# Fitting a nanobody to the helices of a YbaB/EbfC protein

A helical surface that mixes hydrocarbon with charge poses an awkward chemical problem. A binder has to cover the greasy side chains while leaving their charged neighbours access to water or to a partner. The site considered here, on a YbaB/EbfC family DNA-binding protein from Microbacteriaceae, was such a surface, with leucine, valine and methionine lying among arginines, glutamines and aspartates.

The target sequence: MFTDADEAIARVEDDVRRAQGRAQRMSRLQEAAAAARGVGRGREVVVQVDQTGELVDLRIADAALSRGGAGVARLVLESMRMARTDLRRNLLAAASEILGDDDPVLGGLRAQLEADATAR

The starting nanobody (VHH): QVKLQESGGGLVQPGESLTLSCAVSVRLSFVLVSGWYRQAPGKQREMVASIDFVDNTVYLDSVKGRFTVSRDNTKNTVKLQMNSLKPEDTAIYYCNALILRGLRLALYWGQGTQVTVSS

Folding the sequences together gives this model.
Amino acid sequence: MFTDADEAIARVEDDVRRAQGRAQRMSRLQEAAAAARGVGRGREVVVQVDQTGELVDLRIADAALSRGGAGVARLVLESMRMARTDLRRNLLAAASEILGDDDPVLGGLRAQLEADATAR
Amino acid sequence: QVKLQESGGGLVQPGESLTLSCAVSVRLSFVLVSGWYRQAPGKQREMVASIDFVDNTVYLDSVKGRFTVSRDNTKNTVKLQMNSLKPEDTAIYYCNALILRGLRLALYWGQGTQVTVSS
């Protein structure tokens, strides 16, 4: 047999857990975002970008040099796009793991990352 | 260059009210989640209230019913209305915001505003 007081206590305890859990999940997401990287792997060019999408490592195989300067530049640009796409994917994966698929924050993050990618 | 600035703190008597404001230097549409935290001397910082981009709110149990968090998209502010203040609410209050701009997802904090409730 349950009373209104027992139901109220359960709701209060659930609210406390939710408040503490949200703060903890936001902190974990900040840490995951700060550590996030993206990699773009072409056959002859590999690019790594940091958490802001900026280039932090670039490797060009000798085989790419036969394409000439314009060819290499194209491969680098393609690899940059791949690295940034990989970064978006990694951010969403971390957010999904930390927040859960039903959290509206995940939906907002996904929508804004998709809009950013399309605007490019 | 995202900046958060709290205002509205002060010294009040028990039972009185205060409204804290957090000015956000970017449009609130970039803010996924924002919240208010407090830290009393010798204690760990604790979350008091949070609000997400669809206006779902979460409150610390001891302030529920007395405090209300809200967003003002027109003024780019997040507010905390604090009613029925008690001495145990005395603390430095900080706002934060989880903001996505481009590919940078980061959590930003303000510098804090003092709230003192005395007898």

Residues are numbered sequentially along each chain, not by an antibody scheme. All structures and binding effects described here were computed, and none was measured. A script chose substitutions in the nanobody, and each mutant was compared with the parent, meaning the best design up to that point.

## CDR2 and the flank of CDR3

For binding to the target, F53L+L107E was predicted to be severely detrimental. In the parent, Phe53 lay against the target's Pro104 and Gly108, while Leu107 touched the target's Gln30 and shared a backbone hydrogen bond with it. The mutant could not be placed reliably. Losing a flat ring or charging a packing position could each have been responsible.

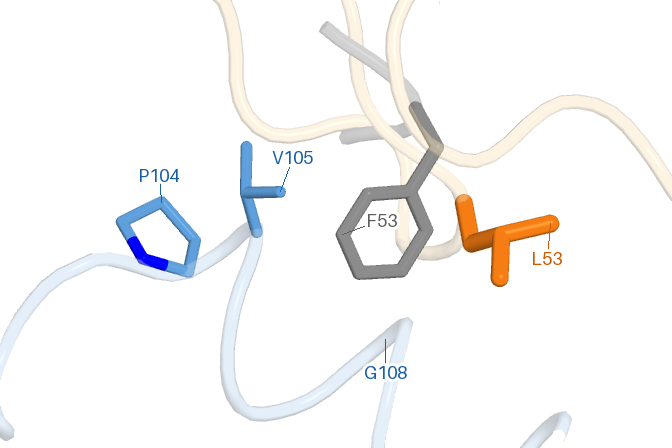
F53L near target Pro104, Val105 and Gly108, with the old side chain in gray, the new one in orange and target residues in blue. Dashes in these pictures mark polar contacts in a single prediction; the discussion ignores those that don't recur across predictions.

Following V58E+Y59V, the modelled complex was about equally stable. Val58 had rested against the target's Arg22, and Glu58 formed a salt bridge with it instead. Neither residue at binder position 59 made a lasting contact. The new ion pair may only have repaid the cost of lost packing and displaced water, and the parent was kept.

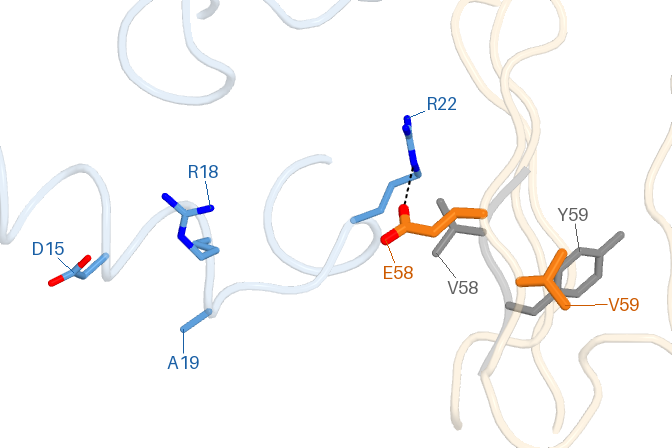
V58E+Y59V with target Asp15, Arg18, Ala19 and Arg22.

With S50M+I51W installed, the nanobody was expected to be a far inferior binder. Ser50 had hydrogen-bonded to the target's Arg22, whereas Met50 leaned on the target's Ala23. Position 51 stayed out of the interface, although a bulky tryptophan there might have disturbed the base of CDR2.

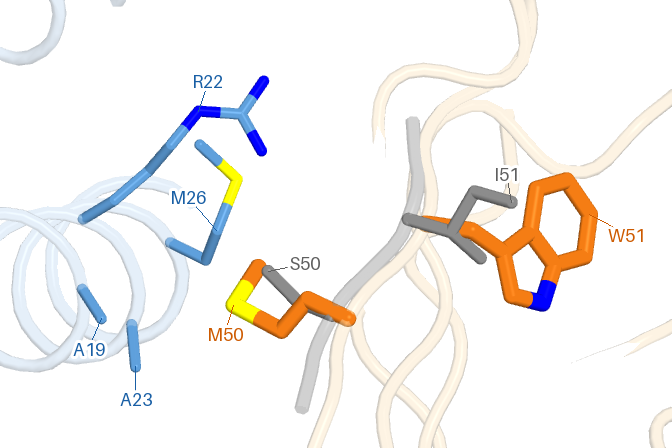
S50M+I51W with target Ala19, Arg22, Ala23 and Met26.

Predicted affinity after V58I+L103I stood above that of the parent. Ile58 kept the contact with the target's Arg22. Ile103 retained leucine's contacts with the target's Arg84, Leu87 and Arg88, and also reached Thr52. Arginine has a hydrocarbon stem that aliphatic residues can cover, so either substitution may have improved the fit. Both were carried forward.

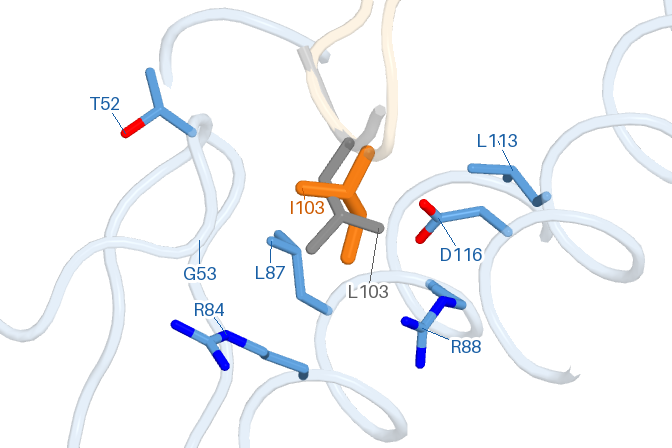
L103I among target Thr52, Gly53, Arg84, Leu87, Arg88, Leu113 and Asp116.

## CDR3 and binder position 53

L98Y+L100P was computed to be highly detrimental to binding. Leu98 had only grazed the target's Met26, Leu29 and Val105, but Leu100 had covered its Leu109, Gln112 and Leu113. No dependable binding mode emerged. Proline restricts the backbone and offers less reach than leucine, while tyrosine may have been too large for its space.

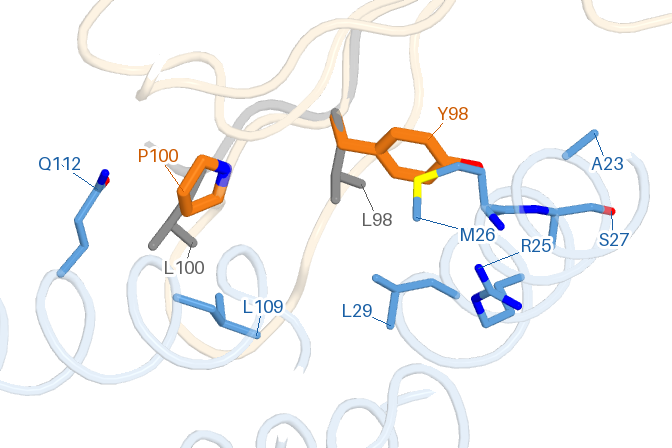
L98Y+L100P laid onto the parent's pose, with target Ala23, Arg25, Met26, Ser27, Leu29, Leu109 and Gln112.

Following F53T+I103E, the predicted complex was much less stable, and its arrangement was uncertain. The mutant gave up both the ring beside the target's Pro104 and the hydrocarbon against its Arg84, Leu87 and Arg88. Glutamate might seem a natural partner for two arginines, but any such attraction did not rescue this pair of substitutions.

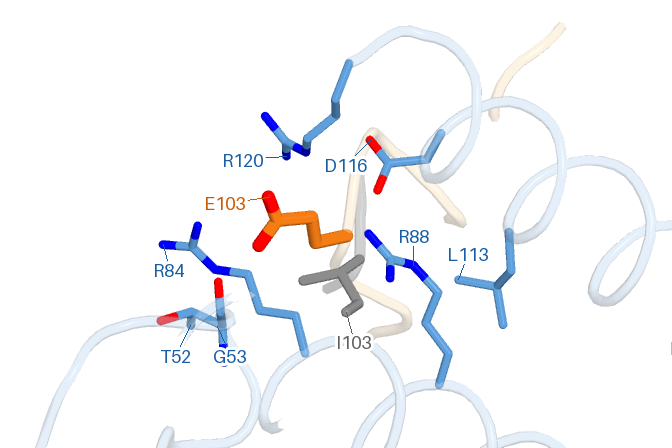
I103E laid onto the parent's pose, with target Thr52, Gly53, Arg84, Arg88, Leu113, Asp116 and Arg120.

Carrying F53D+I103L, the nanobody was predicted to be a much poorer binder, with no well-defined position on the target. Leu103 merely restored a residue that the starting design had accommodated. Suspicion therefore fell mainly on Asp53, a small charged group replacing a ring that had covered the target's nonpolar Pro104 and Gly108.

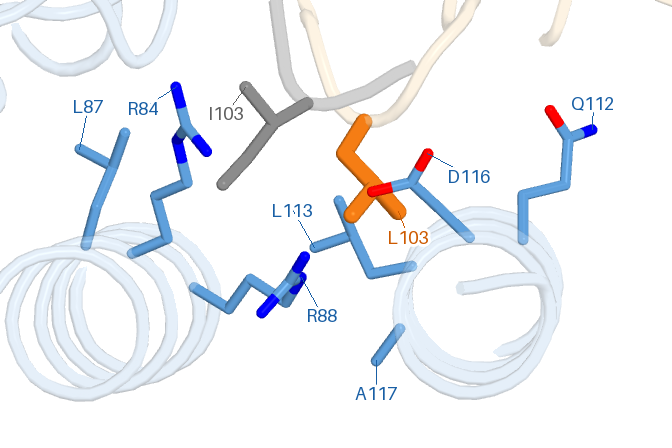
I103L laid onto the parent's pose, with target Arg84, Leu87, Arg88, Gln112, Leu113, Asp116 and Ala117.

After F53H, computed affinity rose above the parent's. His53 lay against the target's Pro104 and Gly108 just as phenylalanine had, so the contacts alone did not explain the gain. Histidine keeps a flat ring while adding polarity, which plausibly suited a surface where proline sits beside exposed backbone. This mutant became the parent.

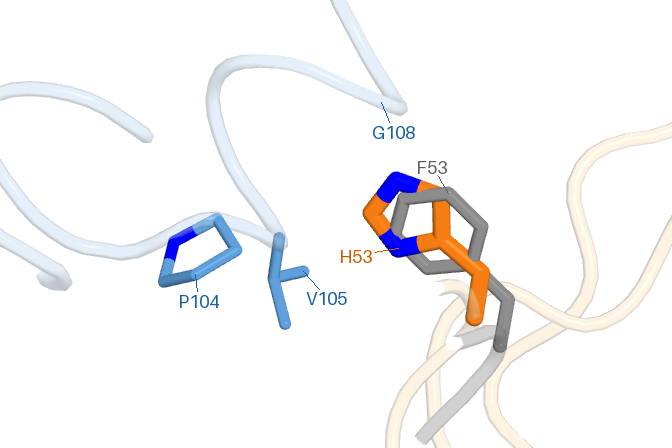
F53H with target Pro104, Val105 and Gly108.

## Around the target's Arg22 and Met26

For binding, R104N+L107E was strongly detrimental in the prediction. The parent's Arg104 had touched the target's Thr52, and its Leu107 now lay across the target's Met26 and Gln30. The mutant found no convincing orientation. This was the second such result involving Glu107, suggesting that a carboxylate was a poor cover for methionine, although it had not been tested alone.

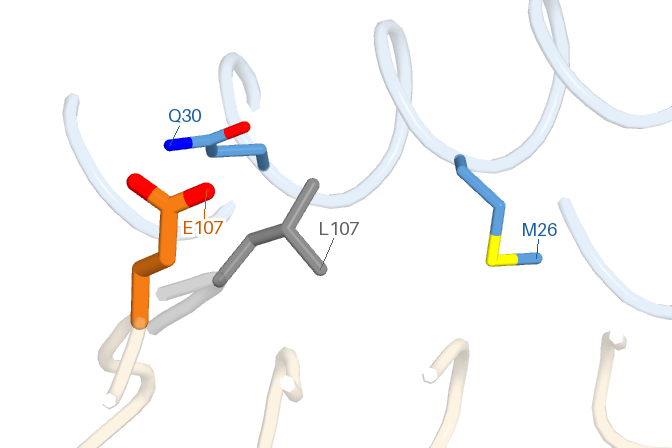
L107E with target Met26 and Gln30.

Following D52W, the modelled complex was far less stable and could not be positioned with confidence. The binder's Asp52, which had paired with the target's Arg22 in the starting design, now sat close to the like charge of the target's Asp103. Removing that repulsion might have been expected to help, but the large indole probably did not fit.

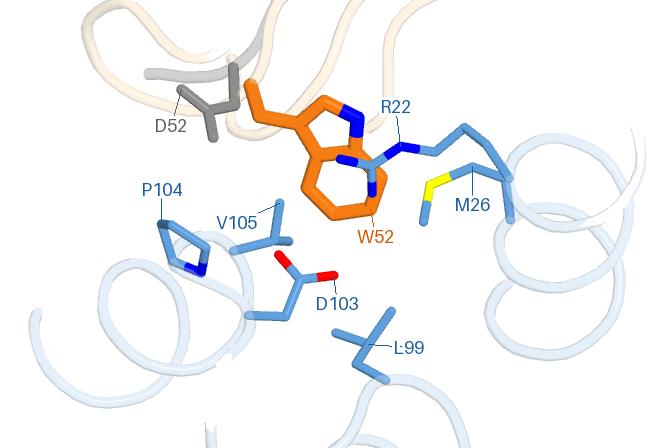
D52W laid onto the parent's pose, with target Arg22, Met26, Leu99, Asp103, Pro104 and Val105.

With V33E+R104N installed, the nanobody was predicted to be a superior binder. Val33 had contacted the target's Val105, whereas Glu33 formed a salt bridge with its Arg22 and lay along its Met26. Asn104 kept the contact with the target's Thr52. Elsewhere, the binder's Met47 reached the target's Ala23, and His53 gained a hydrogen bond to the backbone of the target's Pro104.

The salt bridge was an appealing explanation, though neither substitution was isolated. Both passed into the new parent. The tolerance of Asn104 here also pointed toward Glu107 as the trouble in the earlier pairing.

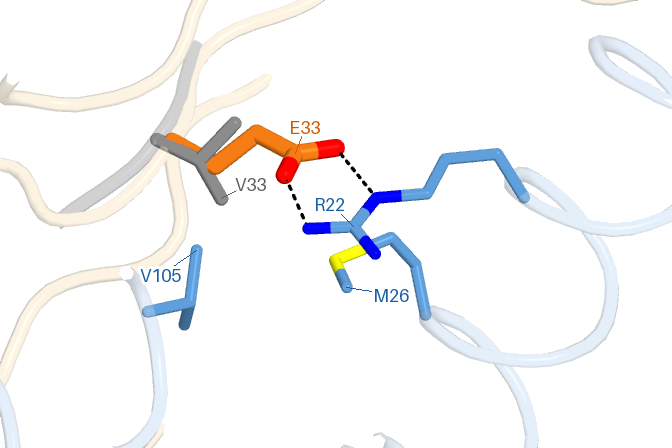
V33E with target Arg22, Met26 and Val105.

Modelled affinity after L107F stood roughly level with the parent's. Phe107 covered the target's Met26 and Gln30 and extended to Leu29, but the backbone hydrogen bond to Gln30 disappeared. The binder's Leu98 and Leu105 both lost touch with that same Leu29, and smaller gains and losses appeared elsewhere. The ring seemed to redistribute packing more than add to it, so Leu107 stayed.

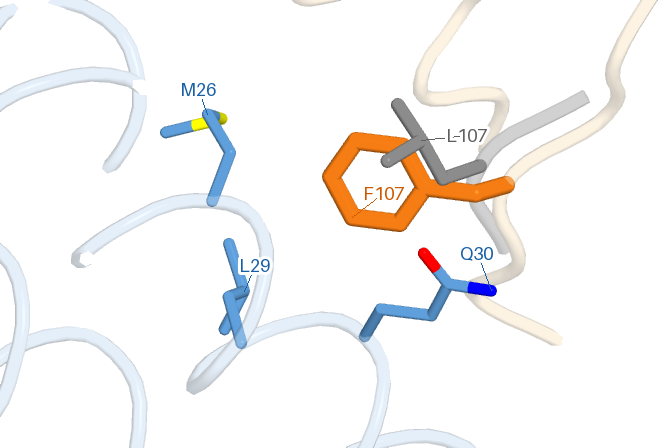
L107F with target Met26, Leu29 and Gln30.

## The target's leucine patch

G102N+L105Y was predicted to be very detrimental to binding. Gly102 had skimmed the target's Leu113, Asp116 and Arg120, while Asn102 made no persistent contact. Tyr105 met the same target residues as leucine had: Leu29, Ala33, Leu91 and Leu109. Nearby, Asn104 traded the target's Thr52 for a hydrogen bond to the backbone of Gln51, and Leu98 lost the target's Leu29. A hydroxyl in a greasy hollow, or the loss of glycine's flexibility, could have strained the loop.

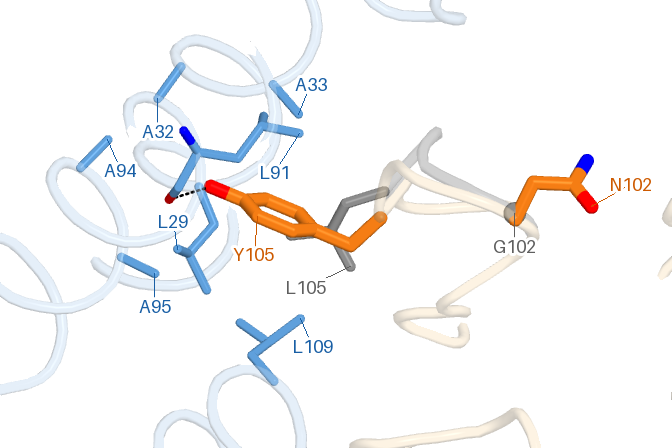
G102N+L105Y with target Leu29, Ala32, Ala33, Leu91, Ala94, Ala95 and Leu109.

Following L98M+L100F, the computed complex was less stable. Met98 added the target's Met26 to the existing contact with Leu29, and Phe100 kept all the partners of Leu100. However, the binder's Leu105 came away from the target's Leu109. The replacements may have crowded a cluster that the leucines already filled well.

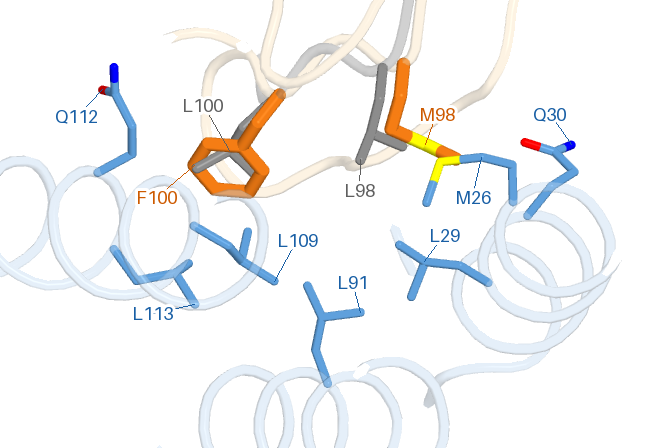
L98M+L100F with target Met26, Leu29, Gln30, Leu91, Leu109, Gln112 and Leu113.

## The edges of CDR2 and its neighbours

With N56L in place, the nanobody was expected to be an inferior binder. Asn56 had only brushed the target's Pro104, and Leu56 settled against it. Meanwhile the binder's Val54 lost that proline, His53 lost its hydrogen bond, and Met47 left the target's Ala23. The new contact apparently came at the expense of more useful ones.

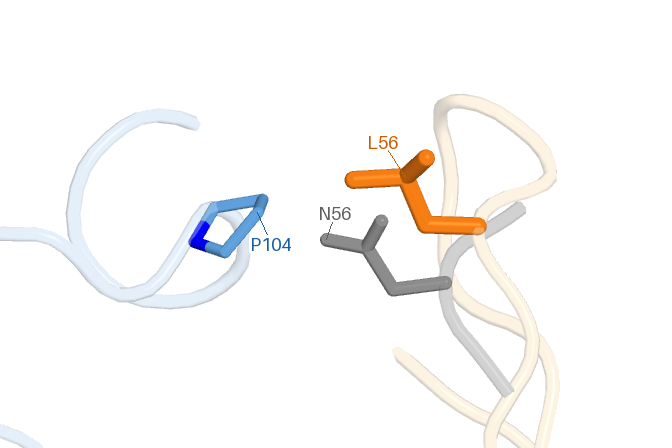
N56L beside target Pro104.

Predicted affinity after N56S+L107E fell far below the parent's, and the model gave no trustworthy placement. Serine was a mild change at a position with little target contact. Glutamate again replaced the leucine covering the target's Met26 and Gln30. Having met the same fate alongside three different substitutions, Glu107 was the likeliest cause.

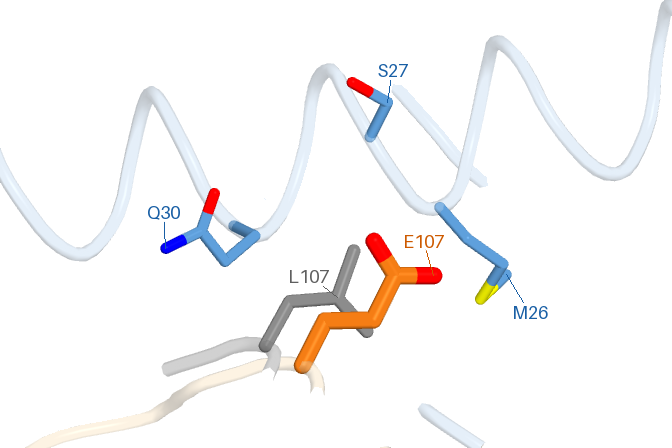
L107E with target Met26, Ser27 and Gln30.

For binding to the target, S50A was essentially neutral in the calculation. By this stage Ser50 made only glancing contact with the target's Arg22, and Ala50 made none that lasted. The binder's Lys64 also lost both a salt bridge to the target's Asp15 and an unfavorable approach to its Arg18. The hydroxyl appeared dispensable in this parent, but with no gain, Ser50 was retained.

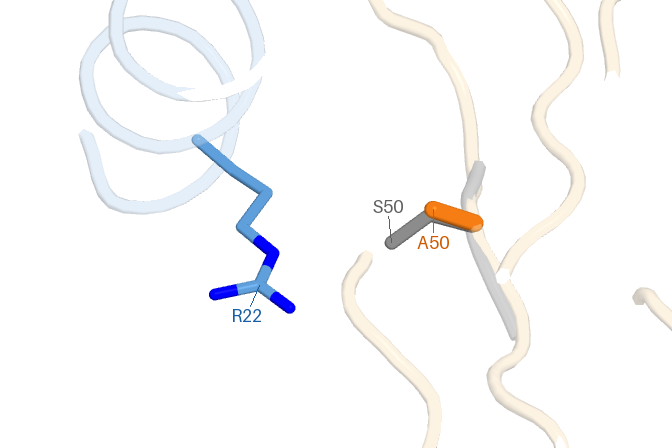
S50A beside target Arg22.

Following D52G+I103F, the predicted complex was much less stable. Gly52 lost aspartate's light contact with the target's Pro104 and Val105. Phe103 kept isoleucine's partners and added the target's Gly53. Elsewhere, the binder's Glu33 shifted from the target's Met26 to Val105, Met47 left the target's Ala23, and His53 lost its hydrogen bond. A looser CDR2 or an oversized ring in CDR3 could have unseated the nanobody.

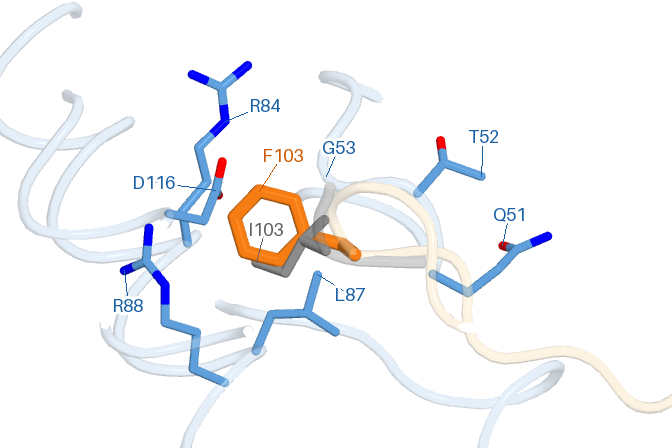
I103F among target Gln51, Thr52, Gly53, Arg84, Leu87, Arg88 and Asp116.

With L98V installed, the nanobody was modelled as a far weaker binder. Leu98 had pressed against the target's Leu29, whereas Val98 scarcely reached Leu29 or Met26, and the His53 hydrogen bond vanished as well. Shortening the side chain probably left a gap. Together with the earlier tyrosine and methionine mutants, this suggested a need for leucine's particular length and shape.

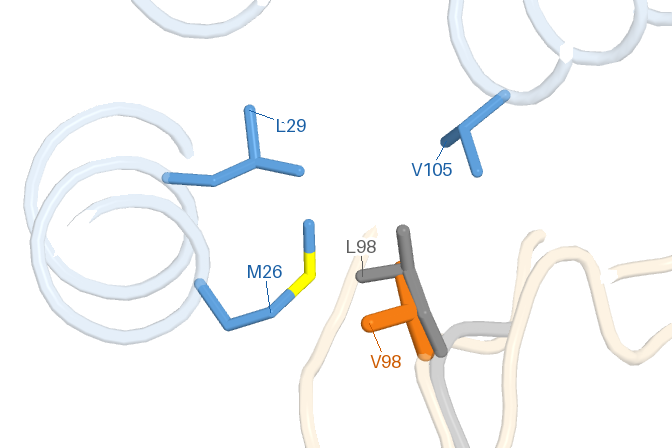
L98V with target Met26, Leu29 and Val105.

## What this target wants from a binder

The best design overall carried V33E+F53H+V58I+L103I+R104N. It was predicted to bind far better than the starting nanobody, with a confidently modelled interface.

Its sequence: QVKLQESGGGLVQPGESLTLSCAVSVRLSFVLESGWYRQAPGKQREMVASIDHVDNTIYLDSVKGRFTVSRDNTKNTVKLQMNSLKPEDTAIYYCNALILRGINLALYWGQGTQVTVSS

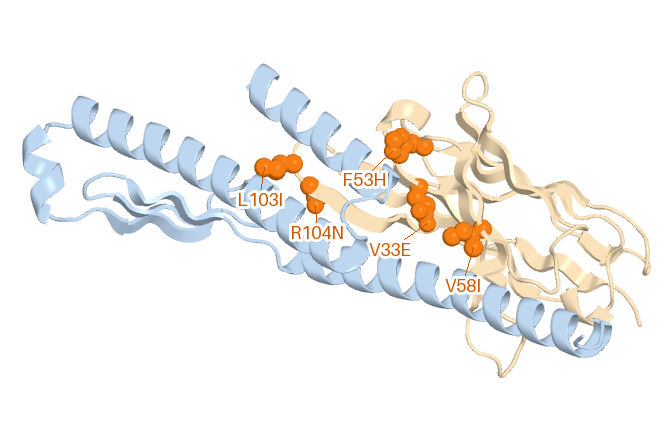
The whole final complex, with the target in pale blue, the binder in pale orange and side chains that differ from the start as orange spheres.

The predictions favored a closely fitted aliphatic CDR3. The binder's Leu98, Leu100 and Leu105 together covered the target's Leu29, Ala33, Leu91, Leu109 and Leu113. Ile103 lay against the target's Thr52, Arg84, Leu87 and Arg88, with the small, polar Asn104 beside it. Position 107 suited a hydrophobic residue over the target's Met26 and Gln30, with leucine and phenylalanine serving about equally.

On the other side of the interface, the models favored a polar ring at binder position 53, where histidine both covered the target's Pro104 and hydrogen-bonded to its backbone. The target's Arg22 was best served by Glu33 for its charge, with Ile58 and Met47 packed alongside, although the individual contributions were not separated.

The predictions argued against shortening Leu98, putting tryptophan at position 52 or placing leucine at 56. With less certainty, because the substitutions came in pairs, they also disfavored glutamate at 107, nonaromatic residues at 53, and aromatic rings at 98, 100, 103 and 105. Extra contacts were not enough on their own, since several mutants gained one while displacing others that were already in place.